User: The target is a bacterial iron-sulfur cluster carrier protein: MPTPQELLAALKQIKYPGFSRNIVDFGIVRDIEVGGAKVTVFLAPSTENTDALALLRQSVINILTPMVGVPVEVIMERPPPVAIPGQAKAATTPTAPAIPGVRHVLAVASGKGGVGKSTVAVNLALALTALGQRVGVLDADVYGPSVPLMLGITERPRTTDDQRMIPVTKYGLNVMSIGMLVPDGQAVVWRGPMIDKLLTEFIRNVEWGELDVLVIDLPPGTGDAQLTMVQKTPLSGGVIVTTPQDVALLDVRRGMKMFEEVKVPVFGVIENMSYHVCGKCGHRAEIFSHGGGAKMAAQFHVPLLGEIPLVREIRVDGDQGTPIVVANPEHPQSQAFRHIAEQVVQRLAERGQSQPTTIH

The starting minibinder is: QEERREFFRDAAEFLEQYQEIVESSPGMSPEERRWYRRVFRIFARMALRALEDDEDGEGDEDEFEFFARFIRM

The two are predicted to dock like this:
């Protein structure tokens, strides 16, 4: 009878559907119980796709049954909350006022431009919506209409009689972007100190309604403007978007430092463009060095929330108004975003348990 | 104090640039211009609130009147 460690090693042959990493390294194998009459494998997958779950179950059974010679049972369960060192403590940011109607605020940050942060923010927000969350998105980048363009939004926001901005609803998201409010975008100079204060007032001027999560797509980089905005916003947590390059490690360190300065927990790292998948045949080519996303997350003592594949496929040009999570929920990228969103929901729930109890 | 003055200077410049774009753009429809005028007033109010929230508003009546002028448009 093989040991649980030997069985775990054998499961490394099984790749998580739509991802380059195996189910062991991806962290969905929770436990293996070896009994005299059966072997039980506990999995915590992020997807609810019944076909993908059935394939995963069968793959585990096929790999392990010849090794153990007894029935193999696979149990699918929710993963327990992952404790983040120093982040399970209720590190309140007491000076940032609440945003009316908004329960949690999630910051999406990166150390530099060009990592696909806004694409990650939009698709993460859509994946959160697909999980039943009431979600808003603020595009805080004043120099381009990234979020509205990605969502195919062409209408202008409305205002209330008392001069509040009403977000645009698209795909179930409440969406607001500073770029929607500037006619050309190029003719206006946004200076850093002004942007910080103006964004702080702007977020509270928006009629968000009742949201479980407001996702803020921060400006790129880790300069003084981004730090000030993070200080002035009642953040529940942050995620850091990076790529699998040596420069990306420095960017993650910078992002970690920014959130640490304001005592906001970092829920984890999202590695964009992590590996290549052929969109036509599904073949996977790993584009990586020795520093892979899992090793990077371990160095910073934060979770790797997920790896988002780079997919090359023959596509119809001009399909910018329909993000991949909406356009094809079964796409490898969409499955990655769903897995990340499930972990984000879990970490936000942990934050709610740490908040002071209201006497009522 | 220096941070407050810098904010006022930058916000004033932003609002003046924004106003120029809204009033002078030849391709903007009357409906678009009306909507951007409303947005302009919202920005002016937010700038005023940000200035007030920096504590001590003493001695800054000229700053407040500057933004109040834009709001009244």
């Amino acid at each position: 009878m093989p040991t649980p460690q030997e069985l775990l090693a054998a499961l490394k042959q099984i790749k998580y559907p739509g991802f380059s990493r195996n189910i062991v390294d991806f962290g969905i194998v929770r436990d293996i119980e070896v009994g005299g009459a059966k072997v039980t494998v506990f999995l915590a997958p992020s997807t609810e796709n019944t076909d993908a779950l059935a394939l995963l179950r069968q793959s585990v059974i096929n790999i392990l049954t010849p090794m153990v010679g007894v029935p193999v049972e696979v149990i699918m369960e929710r993963p327990p909350p992952v404790a983040i060192p120093g982040q399970a403590k209720a590190a309140t940011t007491p000076t940032a006022p609440a945003i009316p109607g908004v329960r949690h605020v999630l910051a999406v940050a990166s150390g530099k431009g060009g990592v696909g942060k806004s694409t990650v923010a939009v698709n993460l927000a859509l994946a959160l919506t697909a999980l039943g969350q009431r979600v808003g998105v603020l595009d805080a980048d004043v120099y381009g209409p990234s979020v509205p363009l990605m969502l195919g939004i062409t209408e202008r926001p409305r205002t209330t009689d008392d001069q509040r901005m009403i977000p645009v609803t698209k795909y179930g998201l409440n969406v607001m972007s500073i770029g929607m409010l500037v006619p050309d975008g190029q003719a206006v100079v946004w200076r850093g100190p002004m942007i910080d204060k103006l964004l702080t007032e702007f977020i509270r001027n928006v009629e968000w309604g009742e949201l479980d999560v407001l996702v803020i797509d921060l400006p790129p980089g880790t300069g003084d403007a981004q730090l000030t905005m993070v200080q002035k916003t009642p953040l529940s947590g942050g995620v850091i978007v990076t790529t699998p390059q040596d420069v990306a490690l420095l960017d993650v360190r910078r992002g970690m430092k920014m959130f640490e300065e304001v005592k906001v927990p970092v829920f984890g790292v999202i590695e964009n463009m992590s590996y290549h998948v052929c969109g036509k045949c599904g073949h996977r080519a790993e584009i990586f060095s020795h520093g892979g996303g899992a090793k990077m997350a371990a160095q910073f003592h934060v979770p790797l929330l997920g790896e988002i594949p780079l997919v090359r496929e023959i596509r119809v040009d001009g399909d910018q108004g329909t993000p991949i999570v909406v356009a094809n929920p079964e796409h490898p990228q969409s499955q990655a975003f769903r897995h990340i969103a499930e972990q984000v929901v879990q970490r936000l729930a942990e934050r709610g348990q740490s908040q002071p109890t209201t006497i009522h | 104090q220096e941070e407050r003055r810098e904010f006022f200077r930058d916000a004033a410049e932003f609002l003046e640039q924004y106003q120029e774009i809204v009033e002078s753009s030849p391709g903007m429809s009357p409906e678009e211009r009306r909507w951007y005028r409303r947005v302009f007033r919202i920005f002016a109010r937010m700038a005023l609130r940000a200035l007030e929230d920096d504590e001590d508003g003493e001695g800054d009546e000229d700053e407040f009147e500057f933004f109040a002028r834009f709001i009244r448009m």

Where do they meet?

Model: Binder helices 1 and 2 cover a hydrophobic patch around target Leu181, Pro183, Trp190 and Met194, bordered by charged Arg156, Arg191, Lys197 and Glu201. All structures and binding effects here are computed, not measured.

User: Trial 1 gives the binder Ala11Gly and Ile21Leu. What happens?

Model: Predicted affinity falls. In helix 1, Gly11 nearly loses alanine's contact with target Met194, while position 21 moves from target Pro183 to Gln186 as the binder shifts. Glycine may also loosen the helix.

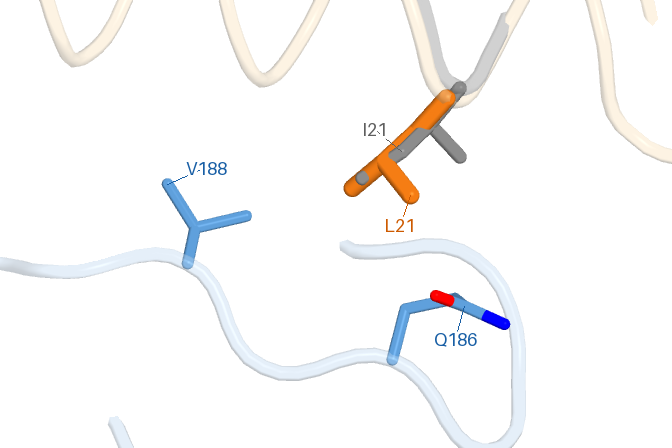
Ile21Leu near target Gln186 and Val188, with the old side chain gray, the new one orange and target residues blue. These views use one predicted model apiece and draw its polar contacts as dashes; only those that persist from model to model count as bonds in the text.

User: What about Tyr18Glu, Phe43Lys and Arg49Lys?

Model: Predicted binding is greatly reduced, with no reliable placement of the binder. Tyr18 and Phe43 normally meet target Leu181, Pro183 and Trp190, and Arg49 meets target Glu201. Replacing two rings with charges probably suits the hydrophobic patch poorly.

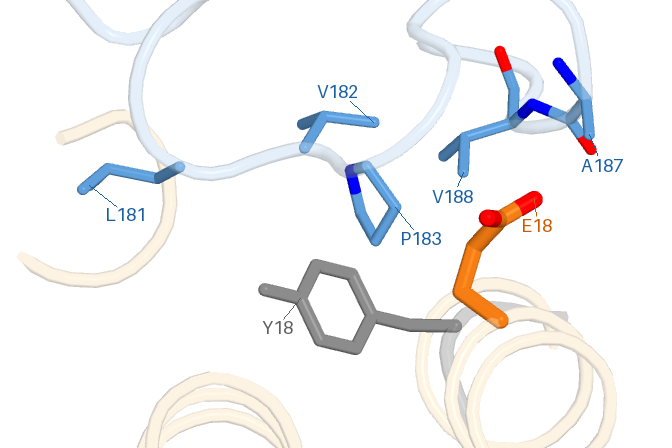
Tyr18Glu beside target Leu181, Val182 and Pro183.

User: And Phe14Ile with Arg38Leu?

Model: The pair ranks far worse, and its docking is uncertain. Phe14 covers target Val188, Trp190 and Met194, whereas Arg38 only grazes target Thr159 and Gln163, so a poor fit of branched isoleucine seems the likelier cause.

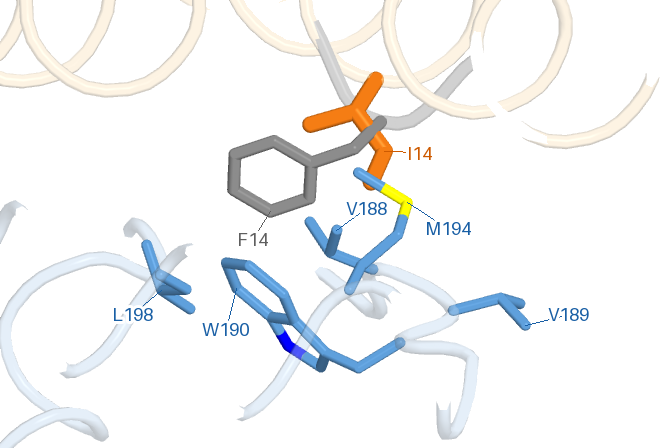
Phe14Ile among target Val188, Trp190 and Met194.

User: How do Phe7Val, Asp10Met and Gln17Leu fare?

Model: They are predicted to be very damaging. The binder shifts, with Val7 keeping target Lys197 but losing Met194. Met10 cannot form aspartate's salt bridge to target Arg191, and Leu17 loses glutamine's hydrogen bond to the target Val189 backbone.

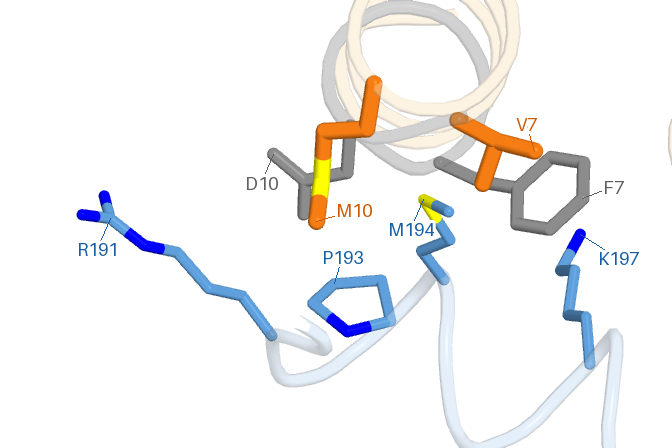
Asp10Met and Phe7Val near target Arg191, Met194 and Lys197.

User: Trial 5 pairs Trp35Tyr with Arg49Asn. What is the result?

Model: Predicted affinity rises, and this becomes the current lead. In helix 2, Tyr35 keeps tryptophan's packing on target Arg156 and Pro157 and its hydrogen bond to the Pro157 backbone, but leaves target Leu181. Asn49 still touches target Glu201. These contacts do not explain the gain.

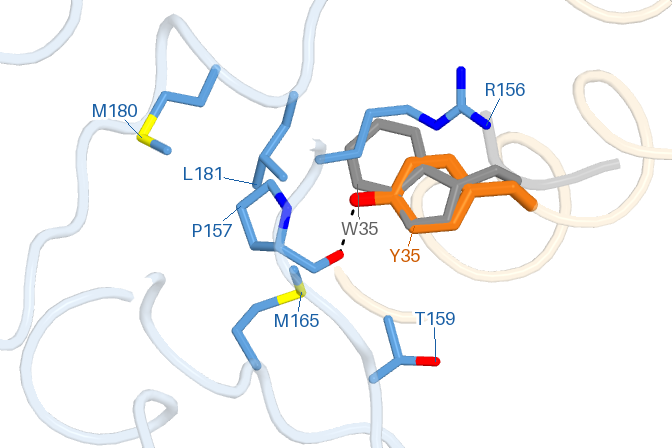
Trp35Tyr beside target Arg156, Pro157 and Leu181.

User: What do Phe14Leu and Phe43Arg do?

Model: Predicted affinity is far lower, and no dependable complex emerges. In the current lead, Phe14 reaches target Val188, Trp190, Met194 and Leu198, and Phe43 rests on target Ile178 and Leu181. Burying arginine there is probably costly, though leucine may contribute.

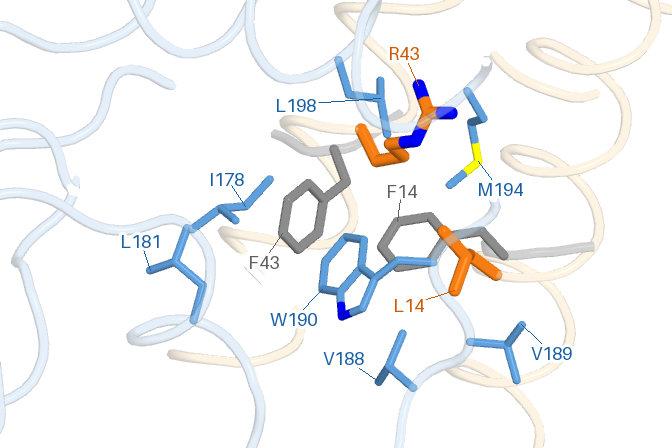
Phe14Leu and Phe43Arg near target Ile178, Leu181, Trp190 and Met194.

User: And Glu13Pro, Glu32Met and Met46Phe?

Model: This trial ranks worse. Phe46 adds target Met165 and Asn205 to methionine's contacts, but binder positions 13 and 32 lose their salt bridges to target Arg191 and Arg156, respectively. Those losses, or proline straining helix 1, may outweigh the extra packing.

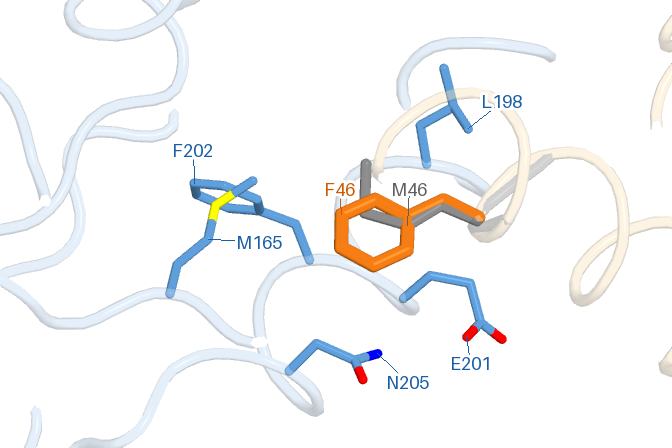
Met46Phe among target Met165, Glu201, Phe202 and Asn205.

User: What if the swaps are Glu32Asp and Met46Ile?

Model: Predicted binding is essentially unchanged, so neither is kept. Asp32 preserves the salt bridge to target Arg156. Ile46 touches target Leu198 and Asn205 as well as Glu201 and Phe202, without an evident net benefit.

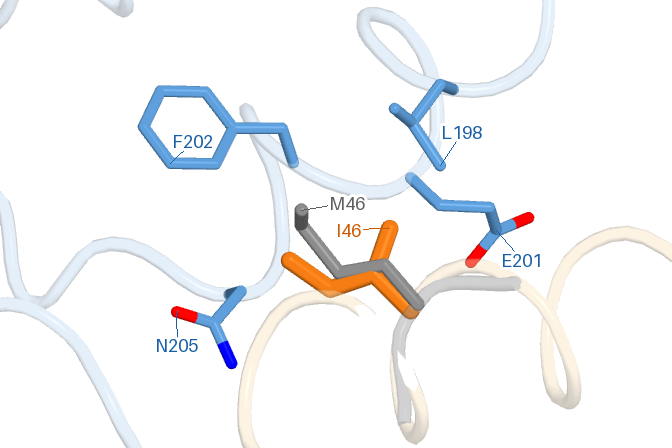
Met46Ile beside target Leu198, Glu201, Phe202 and Asn205.

User: Trial 9 makes Ala11Pro and Phe14Val. How does it compare?

Model: Predicted affinity falls sharply. Pro11 still touches target Met194, but Val14 retains only target Trp190 from the ring's partners, and the binder shifts. Valine is probably too short, and proline may distort the helix.

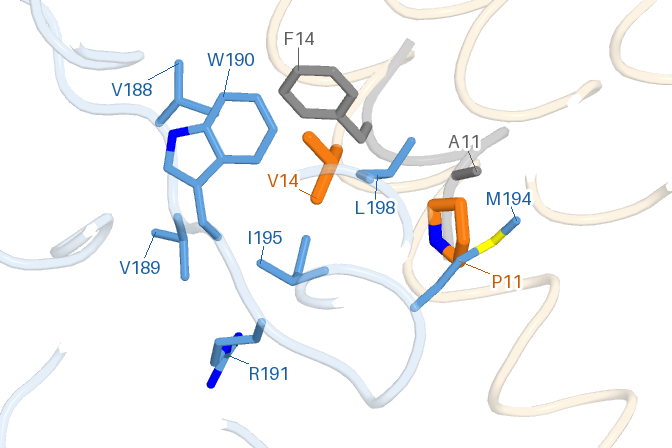
Phe14Val and Ala11Pro near target Trp190, Met194 and Leu198.

User: What about Arg4Ala, Met46Val and Asp54Ile?

Model: The combination is predicted to be advantageous and becomes the current lead. Val46 adds target Leu198 and Asn205 to methionine's contacts. Ile54 packs against target Lys197 in place of aspartate's salt bridge, while binder Glu3 now pairs with that lysine. Position 4 has no lasting contact either way. Since Ile46 makes the same contacts in a trial without a gain, the rearrangement around the lysine may matter, but no swap is isolated.

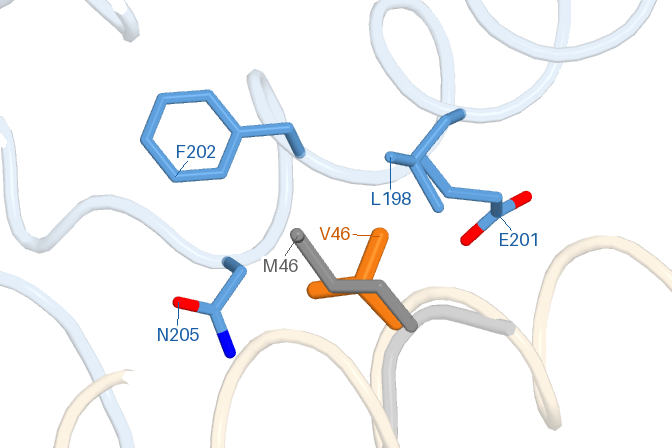
Met46Val among target Leu198, Glu201, Phe202 and Asn205.

User: How do Glu13Trp, Gln17Lys and Ile21Val perform?

Model: Predicted binding is reduced. Trp13 lies against target Val189 and Arg191 but gives up the salt bridge, and Lys17 loses the hydrogen bond to the target Val189 backbone. Val21 keeps target Pro183 and Gln186 despite a shift in pose, so the polar losses seem the likelier cause.

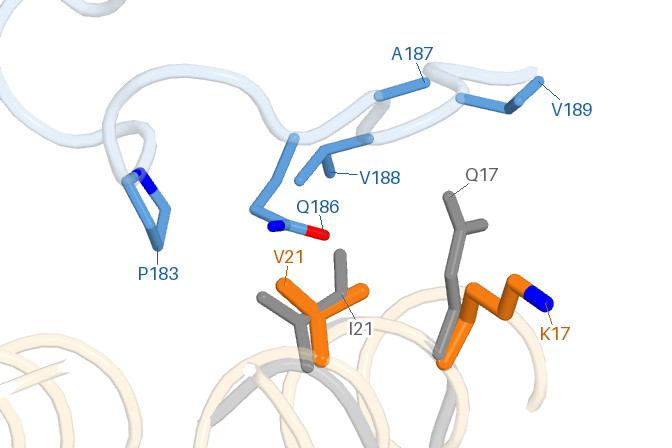
Ile21Val and Gln17Lys near target Pro183, Gln186 and Val189.

User: And Tyr18Ile with Arg45Leu?

Model: Predicted affinity is lower. The binder moves, and Ile18 touches target Val188 instead of Pro183, without tyrosine's hydrogen bond to the target Leu181 backbone. Leu45 loses arginine's hydrogen bond to target Gln163. Neither hydrocarbon side chain can replace those bonds.

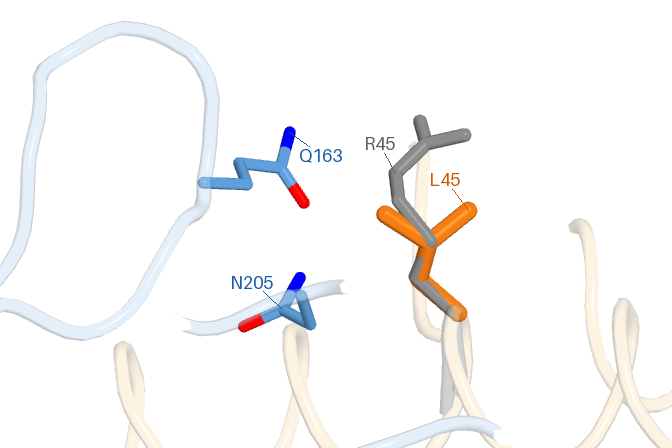
Arg45Leu beside target Gln163 and Asn205.

User: Trial 13 combines Phe14Met and Ile42Val. What follows?

Model: It ranks better, and both swaps join the current lead. Met14 keeps target Trp190 and Met194 while releasing Val188 and Leu198. Val42 keeps target Thr159, Gln163 and Met165 but leaves Arg164. Binder Ala11, Phe43 and Ile71 gain contacts with target Met194, Trp190 and Gln163, respectively. Flexible, unbranched methionine may let its neighbours settle where branched side chains cannot, though Val42 could share the credit.

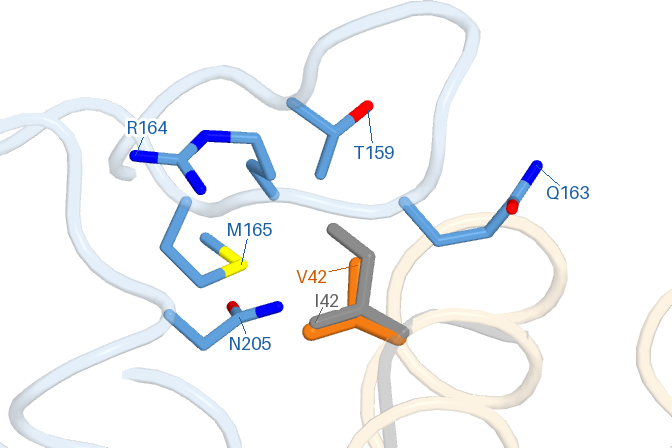
Ile42Val near target Thr159, Gln163, Arg164 and Met165.

User: What do Tyr36Phe and Asp53Lys change?

Model: They are predicted to be tolerated, with no clear gain, so the current lead stays. Phe36 loses the hydrogen bond to target Arg156 but adds packing on target Leu181 and Val182. Position 53 trades a salt bridge with target Lys232 for one with Glu201, close to the like charge of target Arg204. These exchanges may cancel.

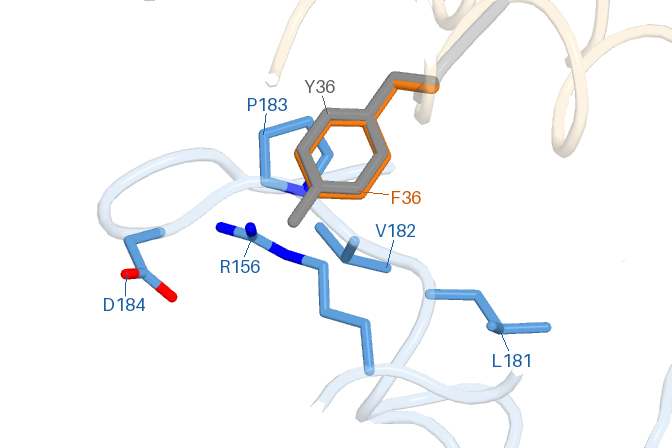
Tyr36Phe among target Arg156, Leu181, Val182 and Pro183.

User: And Asp53Lys with Glu32Asp?

Model: Predicted binding is about the same, and neither is carried forward. Lys53 makes the same trade, while the shorter Asp32 keeps its salt bridge to target Arg156 but loses glutamate's packing there.

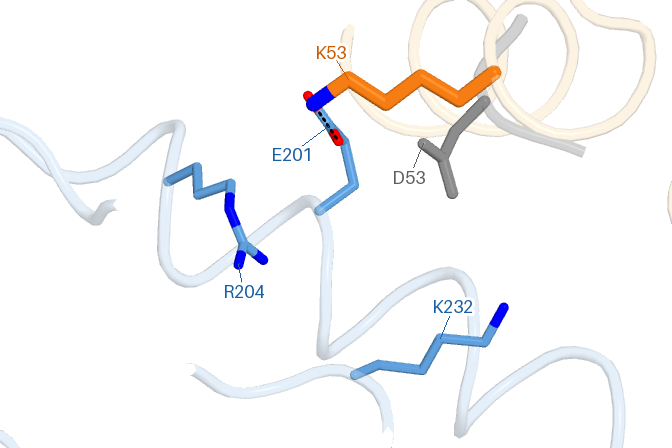
Asp53Lys near target Glu201, Arg204 and Lys232.

User: How about Arg5Glu, Phe43Leu and Arg45Leu?

Model: This set is predicted to be severely damaging. Leu43 loses the ring's contacts with target Ile178, Leu181 and Trp190 and only brushes Leu198. As the binder shifts, Leu45 leaves target Gln163 for target Phe19 and Pro85. Position 5 has no stable contact before or after. Losing the ring probably leaves the hydrophobic patch underfilled.

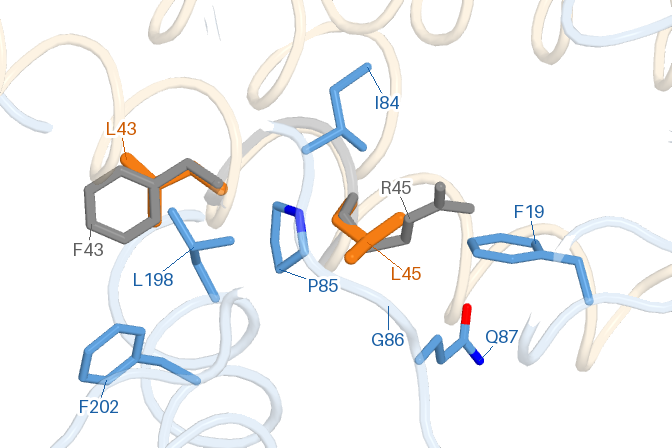
Arg45Leu and Phe43Leu near target Phe19, Pro85 and Leu198.

User: Which design comes out best overall?

Model: The trial 13 design, which ranks far better than the start. It carries Arg4Ala, Phe14Met, Trp35Tyr, Ile42Val, Met46Val, Arg49Asn and Asp54Ile: QEEAREFFRDAAEMLEQYQEIVESSPGMSPEERRYYRRVFRVFARVALNALEDIEDGEGDEDEFEFFARFIRM

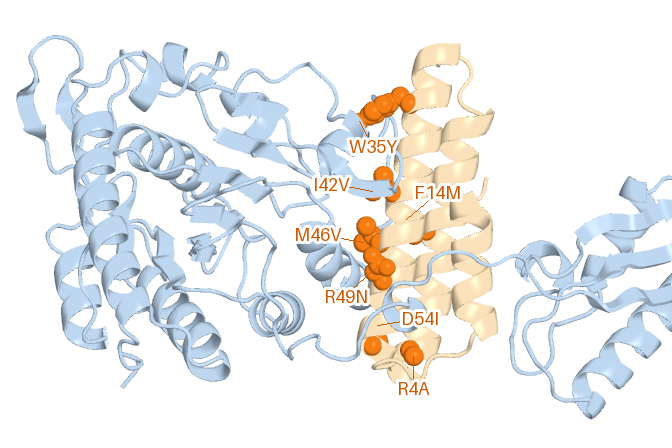
The final complex, with the target pale blue, the binder pale orange and side chains that differ from the start as orange spheres.

User: What does this target want from a binder?

Model: The predictions favor a hydrophobic centre, with aromatic Phe43 on target Ile178, Leu181 and Trp190, and methionine or phenylalanine at binder position 14 against target Trp190 and Met194. Compact Val42 and Val46 fit alongside on helix 2.

Around that centre, they favor hydrogen bond donors: binder Gln17, Tyr18 and Tyr35 reach the target backbone, and Arg45 reaches target Gln163. Acids at binder positions 3, 10, 13 and 32 complement target Lys197, Arg191 and Arg156. Binder positions 36 and 53 appear more permissive, and the contacts of helix 3 remain untested.

They disfavor charges or leucine at binder position 43, branched aliphatic side chains at 14, proline or glycine within helix 1, and trading those hydrogen bonds and salt bridges for hydrophobic bulk. Because every trial combines swaps, each single-position preference is an inference.